# Tuning an antibody Fv against a Bordetella pertussis FxLYD protein

One isoleucine, on a strand near the end of the target sequence, was touched by both chains of the starting antibody Fv. The target was an FxLYD domain-containing protein from Bordetella pertussis, possibly a single domain of it. All structures and binding outcomes here were predicted by modelling, not measured.

Target sequence: MTGSLSNQGAKRIGRAWVVFALYDSQGREIGRVKEQSIGPIAPGEIWQIRSTTPQPFERFSAIEIKAE

Starting Fv: VH: EVQLVESGGGLIQPGGSLRLSCSASEFTISDNIMTWVRQAPGKGLEWVSIIVFGFSPEYADSVKGRFSISRDDSRNTLYLQMNSLRAEDTAVYYCAREPFYFVDGELVSPIDIWGQGTMVTVSS VL: QSALTQPPSASGSPGQSVTISCTGTRSDLGRYDYVSWYQQHPGKAPKLIISENSKRPSGVPARFSGSKSGNRASLTVSGLQTEDEADYYCSSRGPPPLRTVFGTGTKVTVL

Predicted complex (target, then binder):
Amino acid sequence: MTGSLSNQGAKRIGRAWVVFALYDSQGREIGRVKEQSIGPIAPGEIWQIRSTTPQPFERFSAIEIKAE
Amino acid sequence: EVQLVESGGGLIQPGGSLRLSCSASEFTISDNIMTWVRQAPGKGLEWVSIIVFGFSPEYADSVKGRFSISRDDSRNTLYLQMNSLRAEDTAVYYCAREPFYFVDGELVSPIDIWGQGTMVTVSS
Amino acid sequence: QSALTQPPSASGSPGQSVTISCTGTRSDLGRYDYVSWYQQHPGKAPKLIISENSKRPSGVPARFSGSKSGNRASLTVSGLQTEDEADYYCSSRGPPPLRTVFGTGTKVTVL
């Protein structure tokens, strides 16, 4: 699970995170994975998102994307 | 100029399949977040699907399991595969660019480039 | 899927102002979510006219302004001109965050 998001605001982001929901073949949610930025994200910088899980799953979805 | 051009619409019977294509000029689809939005005749806009680099594609509940979004980087083309079509899928389908970014800690995603649309009619 | 609620129509005479509301009746338009607005003339694709609640893209006339307070956003078209006669849609991020939610649409008529 990978992605990238930029900070296009004027203020430094102290921390950003994403929550992925994992689903089985029947569409049932079977787990969640949270991924955070290592450090702050300055204006104009890009957060590179990289997330892995040993739990097998059929599909995943980003259910929360936030920054503070 | 930056443009998106849809094609592949037409008349199809219920249960049939169509593949819509969307070609981009003056920008690279694989470097951008792309979405499909549809509009039934005389109705409002309905989000259909989005493809974000590195994320699983997302779909509206009304099309999930029947539609599949994809892209071909060598042809700079976005696709929407539509299977098991129903009368309620009748609409103009717009290809669009929807950049995502943070502003003051909140996620923002304006749809800044729209194609002119391709009409899909599902009728007996 | 939830939609953002807009009035179905609004009208004004040339030179007057029209304000369109966009209200989340659920968590679709949270207090911290940014709203975009689109203008659509008949037979044409939508065009982005406001992003980030109030930001105008280059080339959009200053008579278009947007604001948001709580779960309600507003688009104001001041100094109405005949070419402003169009459908207008708001949009926001829905849950989940990759989903886009559109408003129900407002037809603006210039009298």
């Amino acid at each position: 699970m990978t992605g990238s998001l930029s900070n296009q605001g004027a203020k430094r982001i102290g921390r950003a995170w994403v929550v992925f929901a994992l689903y089985d073949s029947q569409g049932r949610e079977i787990g969640r994975v949270k991924e955070q930025s290592i450090g702050p994200i300055a204006p104009g910088e890009i957060w590179q998102i990289r997330s892995t899980t040993p739990q097998p799953f059929e599909r995943f979805s980003a259910i929360e994307i936030k920054a503070e | 100029e930056v443009q998106l051009v849809e094609s592949g619409g037409g008349l199809i019977q219920p249960g049939g399949s169509l593949r819509l294509s969307c070609s981009a000029s003056e920008f690279t689809i694989s470097d951008n977040i792309m979405t499909w939005v549809r509009q039934a005749p005389g109705k409002g806009l309905e989000w259909v699907s989005i493809i974000v680099f590195g994320f699983s594609p997302e779909y509206a509940d009304s099309v999930k399991g029947r539609f599949s979004i994809s892209r071909d980087d060598s042809r700079n083309t976005l696709y929407l595969q539509m299977n098991s079509l129903r009368a309620e899928d009748t609409a103009v389908y717009y290809c669009a660019r929807e950049p995502f970014y943070f502003v003051d800690g909140e996620l923002v995603s304006p749809i800044d480039i729209w194609g002119q649309g391709t009409m899909v009619t599902v009728s007996s | 899927q939830s939609a953002l609620t807009q009035p179905p129509s609004a009208s004004g005479s040339p030179g007057q102002s029209v304000t369109i509301s966009c209200t989340g009746t659920r968590s679709d338009l949270g207090r911290y979510d940014y709203v975009s607005w689109y203008q659509q003339h008949p037979g044409k694709a939508p065009k982005l006219i406001i992003s980030e609640n109030s930001k105008r893209p280059s080339g959009v006339p200053a008579r278009f302004s947007g604001s948001k307070s709580g779960n309600r956003a507003s688009l104001t078209v001041s100094g109405l001109q005949t070419e402003d006669e169009a459908d207008y849609y708001c949009s926001s991020r829905g849950p989940p965050p990759l989903r886009t939610v559109f408003g129900t649409g407002t037809k603006v008529t210039v009298l």

HC and LC denote the binder's heavy and light chains, and numbering runs sequentially along each chain. That isoleucine, target I65, met HC F102 and L107 from CDR-H3 and LC P97 from CDR-L3. Each trial was built on and compared with the running best.

## 1. HC F55L

HC F55, in CDR-H2, formed a backbone hydrogen bond with target T2 and lay against T2, G3, F20, I49 and A62. Predicted affinity was essentially unchanged with leucine, and the substitution was not kept. Leucine touched target T2 and F60 without the hydrogen bond, suggesting that the ring was dispensable.

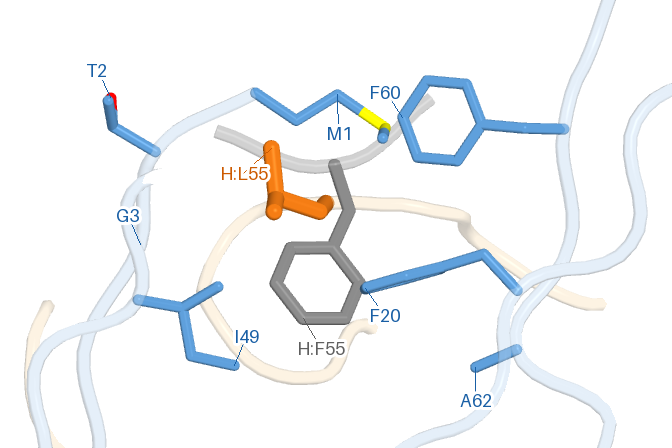
HC F55L near target T2, F20, I49 and F60, with the old side chain gray, the new one orange and target residues blue. The close-ups each come from a single predicted structure, whose polar contacts are dashed; the text follows the consensus of the predictions, so the two can differ.

## 2. HC F55T

The same phenylalanine, spanning target T2, F20 and their neighbours, was changed to threonine. This variant outperformed the start in silico and became the running best.

Threonine rested against target F60, and the pose shifted. HC D31 gained hydrogen bonds to target S4 and the S6 backbone, plus contact with I46, while HC S56, Y101 and F102 lost contact with target F60, Q8 and L5, respectively. The smaller side chain may have let the Fv settle more favorably.

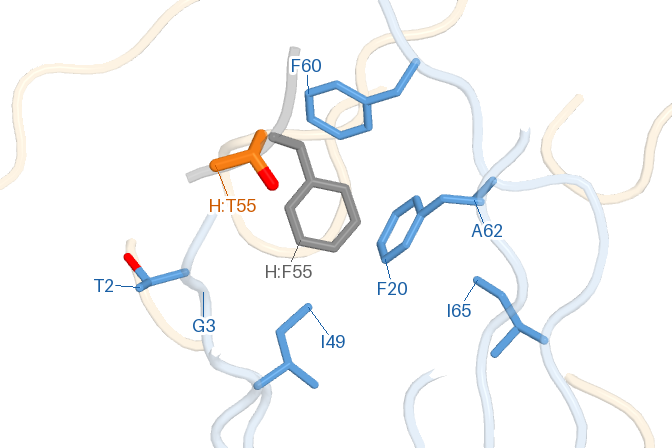
HC F55T with target T2, F20, I49, F60 and A62.

## 3. HC I33F/LC L98V

HC I33, in CDR-H1, grazed target L5, while LC L98, in CDR-L3, lay against target I65. The double variant was predicted to bind more tightly, and both substitutions were carried forward.

HC F33 had no steady target contact, and LC V98 only brushed target A62 and I65. The pose moved again: HC D31 lost its recent contacts, HC F53 met target T2, and HC S56 regained target F60 with a hydrogen bond to its backbone. The benefit probably came from repositioning, and neither substitution could be credited alone.

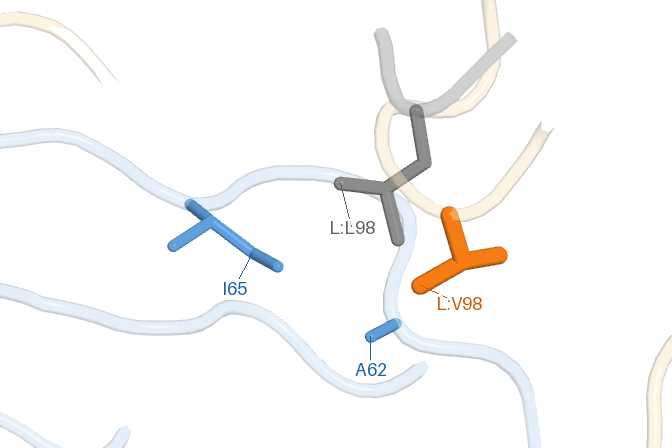
LC L98V beside target A62 and I65.

## 4. HC-unchanged variant LC N53D

LC N53, in CDR-L2, had no steady contact with the target. Aspartate left predicted affinity about level and was not adopted. It made no lasting contact either, so the added charge was probably too distant to matter.

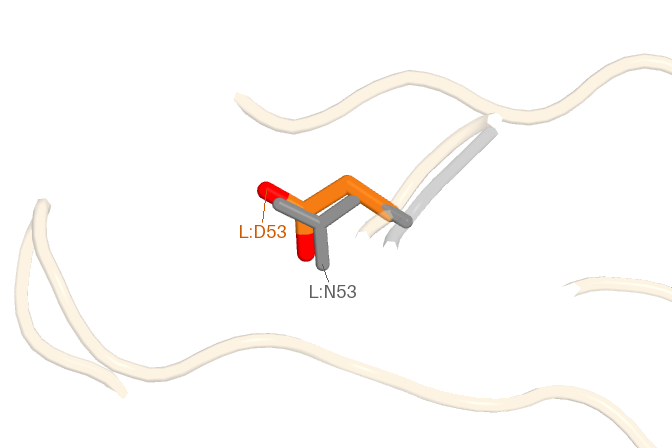
LC N53D, with no target residue close enough to draw.

## 5. HC G105P

HC G105, in CDR-H3, lightly touched target A67. Proline made the Fv far less likely to bind, by the model, and was dropped. No reliable pose emerged. Proline restricts backbone angles and lacks an amide hydrogen, so it may have disrupted the loop's shape.

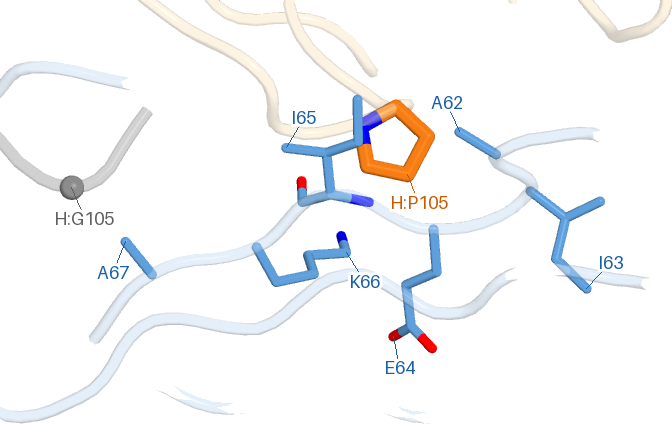
HC G105P laid onto the earlier pose, near target I65, K66 and A67.

## 6. HC F102W/V103I

HC F102 nestled among target L5, I13, A16, I65, K66 and A67, with backbone hydrogen bonds to S6, Q8 and G9. HC V103 touched target Q8. Predicted affinity was much lower for the pair, which was discarded.

Tryptophan kept the hydrogen bonds but traded target I65 for W47, and isoleucine still touched Q8. The larger ring may have fitted this hydrophobic pocket poorly, although the two substitutions were not separated.

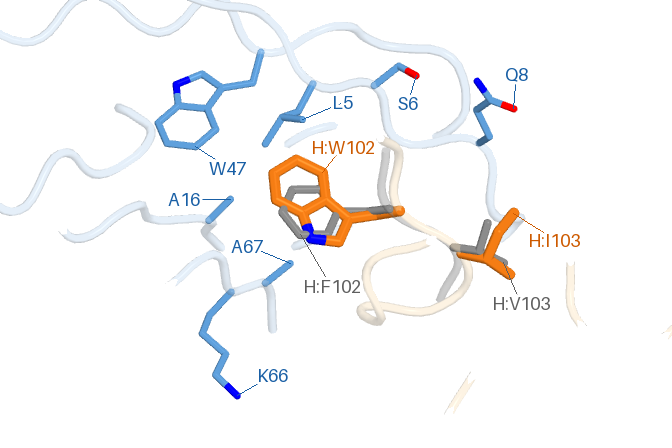
HC F102W/V103I with target L5, Q8, A16, W47 and A67.

## 7. HC V52K

HC V52, in CDR-H2, made no persistent target contact. The lysine variant underperformed badly in silico and was set aside. Lysine skimmed target A62, HC V103 gained target G9, and HC F100 lost target I65. A long, charged side chain with no partner may have unsettled the nearby loops.

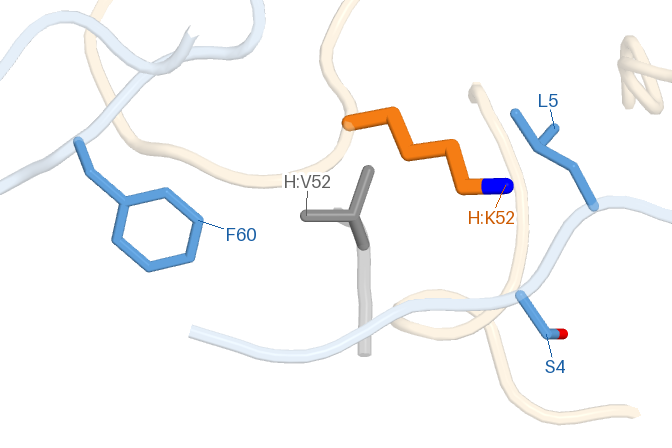
HC V52K near target S4, L5 and F60.

## 8. HC E98Q

HC E98, early in CDR-H3, lacked a steady target contact. Glutamine was expected neither to help nor to hurt appreciably, so the running best stood. It also stayed clear of the target, suggesting that this charge contributed little.

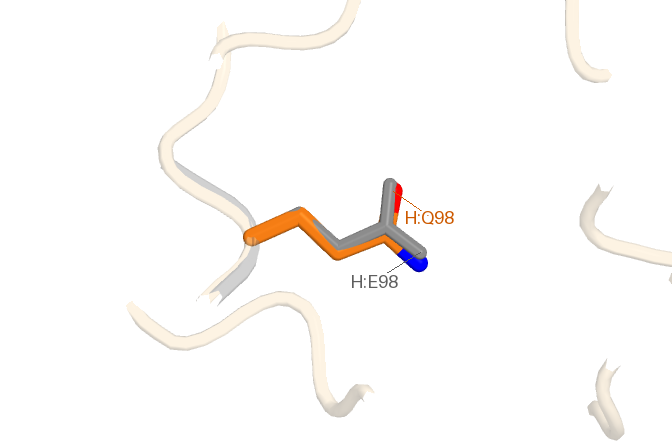
HC E98Q, with no target residue within drawing range.

## 9. HC F53Y/L107V

HC F53, in CDR-H2, leaned on target T2, and HC L107, in CDR-H3, on target I65. Together the substitutions were predicted to make binding much weaker, and neither was retained. Tyrosine contacted target G3 instead of T2, while valine still reached I65. Either the added hydroxyl or the shorter aliphatic side chain could have been responsible.

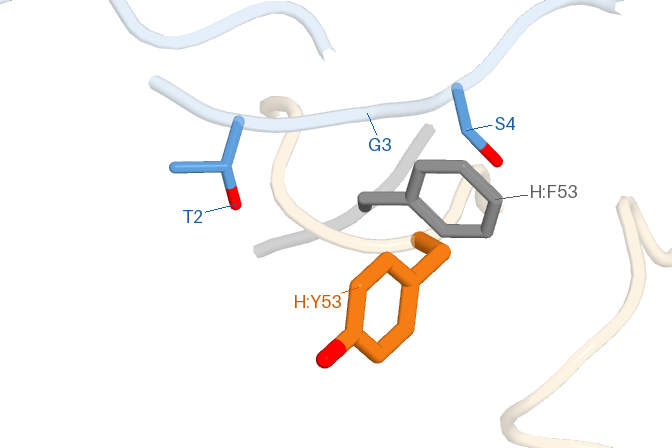
HC F53Y beside target T2, G3 and S4.

## 10. HC Y101K/G105L

In CDR-H3, HC Y101 lay against target Q8 and HC G105 grazed target A67. Predicted affinity was lower with both replaced, and the running best remained.

Lysine kept contact with target Q8 and added a hydrogen bond, leucine reached target I13, A67 and E68, and HC F53 gained target I49. However, HC F100 lost target I65. The new contacts may not have repaid that loss or the removal of the tyrosine ring or flexible glycine.

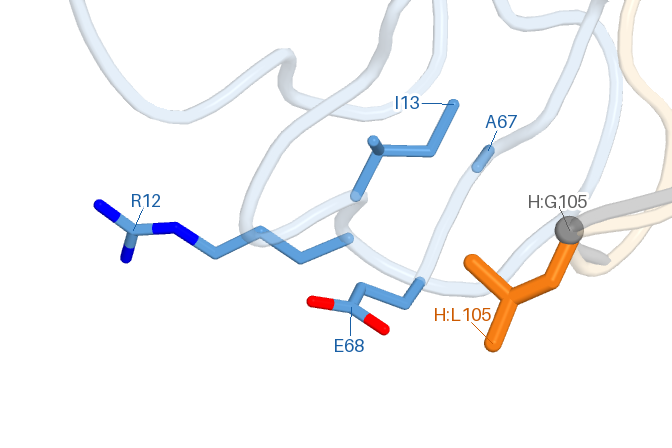
HC G105L with target R12, I13, A67 and E68.

## 11. HC F53V

HC F53, resting on target T2, was this time replaced alone. Valine was expected to hurt greatly and was rejected. It made only glancing contact with target T2 and G3, and HC F100 again lost target I65. Valine was probably too short to fill the space, and the earlier tyrosine variant gave no sign that a more polar ring would serve.

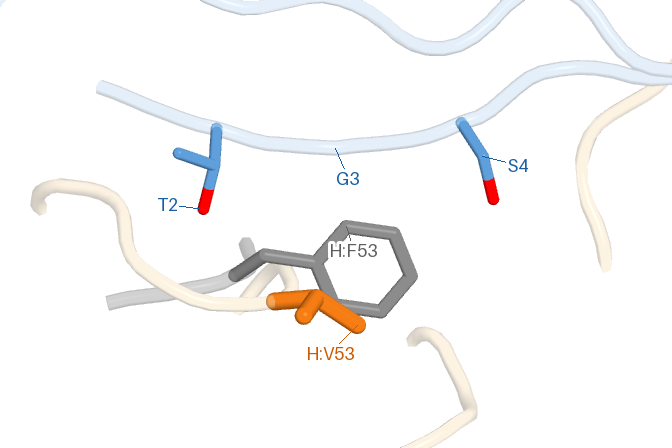
HC F53V near target T2, G3 and S4.

## 12. HC D104P

HC D104, in CDR-H3, brushed the target loop at G9, A10 and K11. With proline, the model rated binding far less likely, and aspartate stayed. The variant had no dependable pose, perhaps because proline constrained the loop and removed a carboxylate close to target K11.

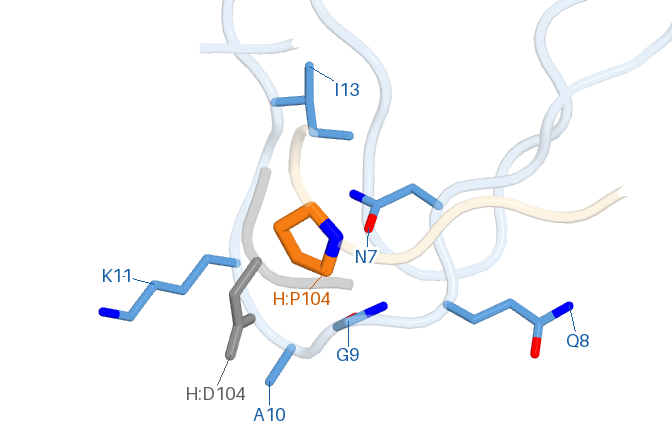
HC D104P laid onto the earlier pose, beside target G9, A10 and K11.

## 13. HC Y101H

HC Y101, against target Q8, was changed to histidine. Predicted affinity fell sharply, and the substitution was not kept.

Histidine only skimmed target G9, and the pose shifted. HC D31 and N32 gained hydrogen bonds to target S4 and Q8, and HC F33 met target L5. Meanwhile HC F53 lost target T2, and HC F102 lost target L5 and its backbone bond to S6. Tyrosine may have helped hold its neighbour HC F102 in place.

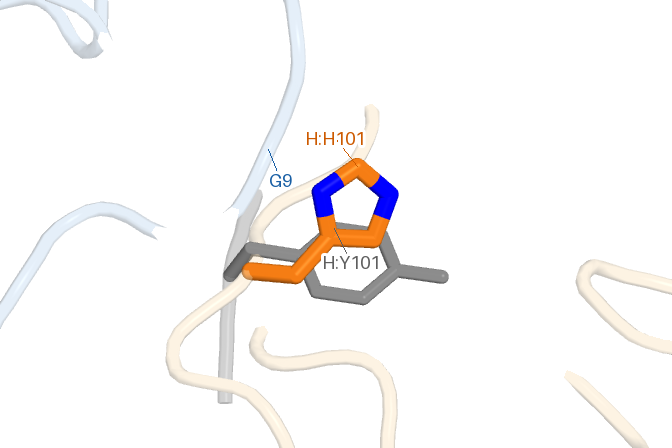
HC Y101H near target G9, with the old binder laid onto the new pose.

## 14. HC S56K/L107F

HC S56, in CDR-H2, touched target F60 and hydrogen-bonded to its backbone, while HC L107 contacted target I65. The pair strongly underperformed in silico and was discarded. No trustworthy pose was found. Lysine might have been repelled by target R59, or phenylalanine might have crowded I65, but the cause remained unresolved.

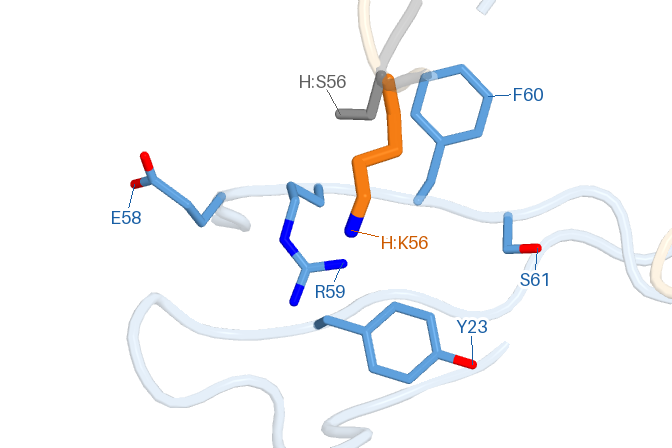
HC S56K laid onto the earlier pose, near target E58, R59, F60 and S61.

## 15. HC S56I

The same serine, bonded to the backbone of target F60, was replaced by isoleucine. Predicted affinity was higher, and this became the running best.

Isoleucine gave up the hydrogen bond but settled against target M1, F20, F60 and S61. HC F53 also gained target I49, and HC E58 formed a salt bridge with target R59. Covering this largely hydrophobic patch probably outweighed the lost polar contact.

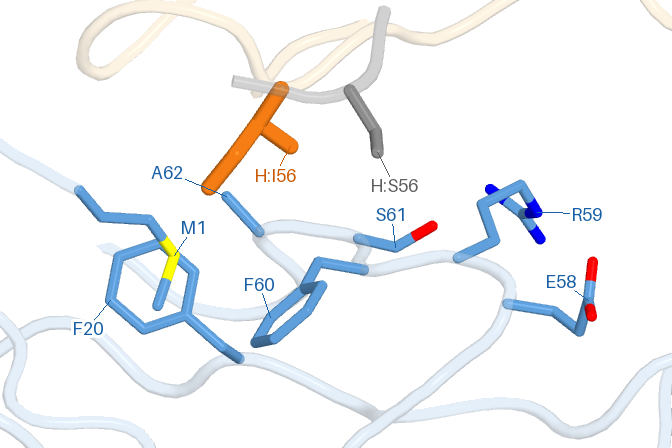
HC S56I with target M1, F20, R59, F60 and S61.

## 16. HC G105P/LC L29M

HC G105 lay just within reach of target A67, and LC L29, in CDR-L1, had no steady target contact. The combination was predicted to bind far more weakly and was dropped. It gave no reliable pose. Proline alone had done the same in trial 5, making it the likelier cause.

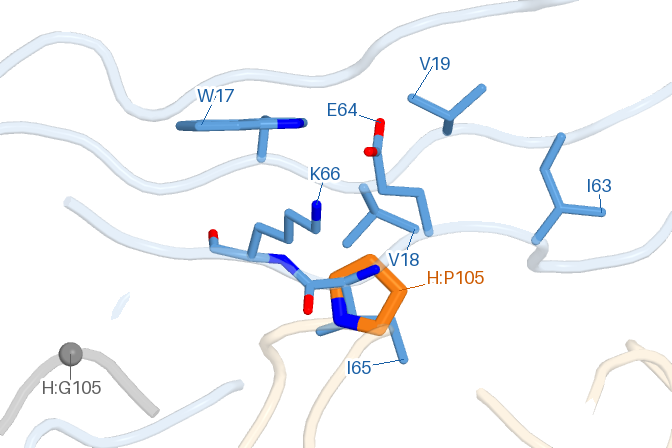
HC G105P laid onto the earlier pose, near target V18, I63, I65 and K66.

## The final design and what the target favors

The overall best came from trial 15 and carried HC I33F/F55T/S56I and LC L98V. It far outperformed the start in silico, with a confidently modelled interface.

Final Fv: VH: EVQLVESGGGLIQPGGSLRLSCSASEFTISDNFMTWVRQAPGKGLEWVSIIVFGTIPEYADSVKGRFSISRDDSRNTLYLQMNSLRAEDTAVYYCAREPFYFVDGELVSPIDIWGQGTMVTVSS VL: QSALTQPPSASGSPGQSVTISCTGTRSDLGRYDYVSWYQQHPGKAPKLIISENSKRPSGVPARFSGSKSGNRASLTVSGLQTEDEADYYCSSRGPPPVRTVFGTGTKVTVL

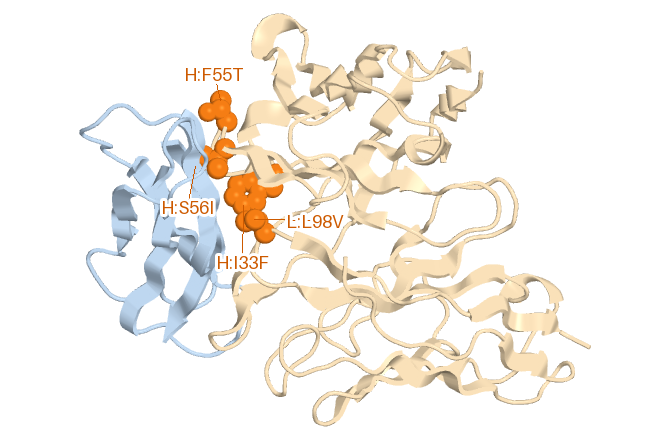
The final complex, with the target pale blue, the binder pale orange and side chains that differ from the start as orange spheres.

The predictions favored a hydrophobic grip around target I65, shared by HC F53, F100, F102 and L107 and LC P97. HC F102 filled the pocket by target L5, I13 and A16 while its backbone paired with S6, Q8 and G9. Around it, the preferred residues were tyrosine at HC 101 against target Q8, aspartate at HC 104 bonded to the backbone of target A10 and K11, and glycine at HC 105.

In CDR-H2, the model favored phenylalanine at HC 53, finally against target V18, F20, I49, A62 and I65. It preferred a small threonine at HC 55 and a hydrophobic isoleucine at HC 56 over target M1, F20 and F60. HC E58 supplied polar contacts to target R59 and S61.

The predictions argued against proline at HC 104 or 105, lysine at HC 52, valine at HC 53 and histidine at HC 101. Larger rings at HC 102 or 107 also looked unpromising, though these were tried only in pairs. Extra contacts did not reliably help when packing on target I65 was lost.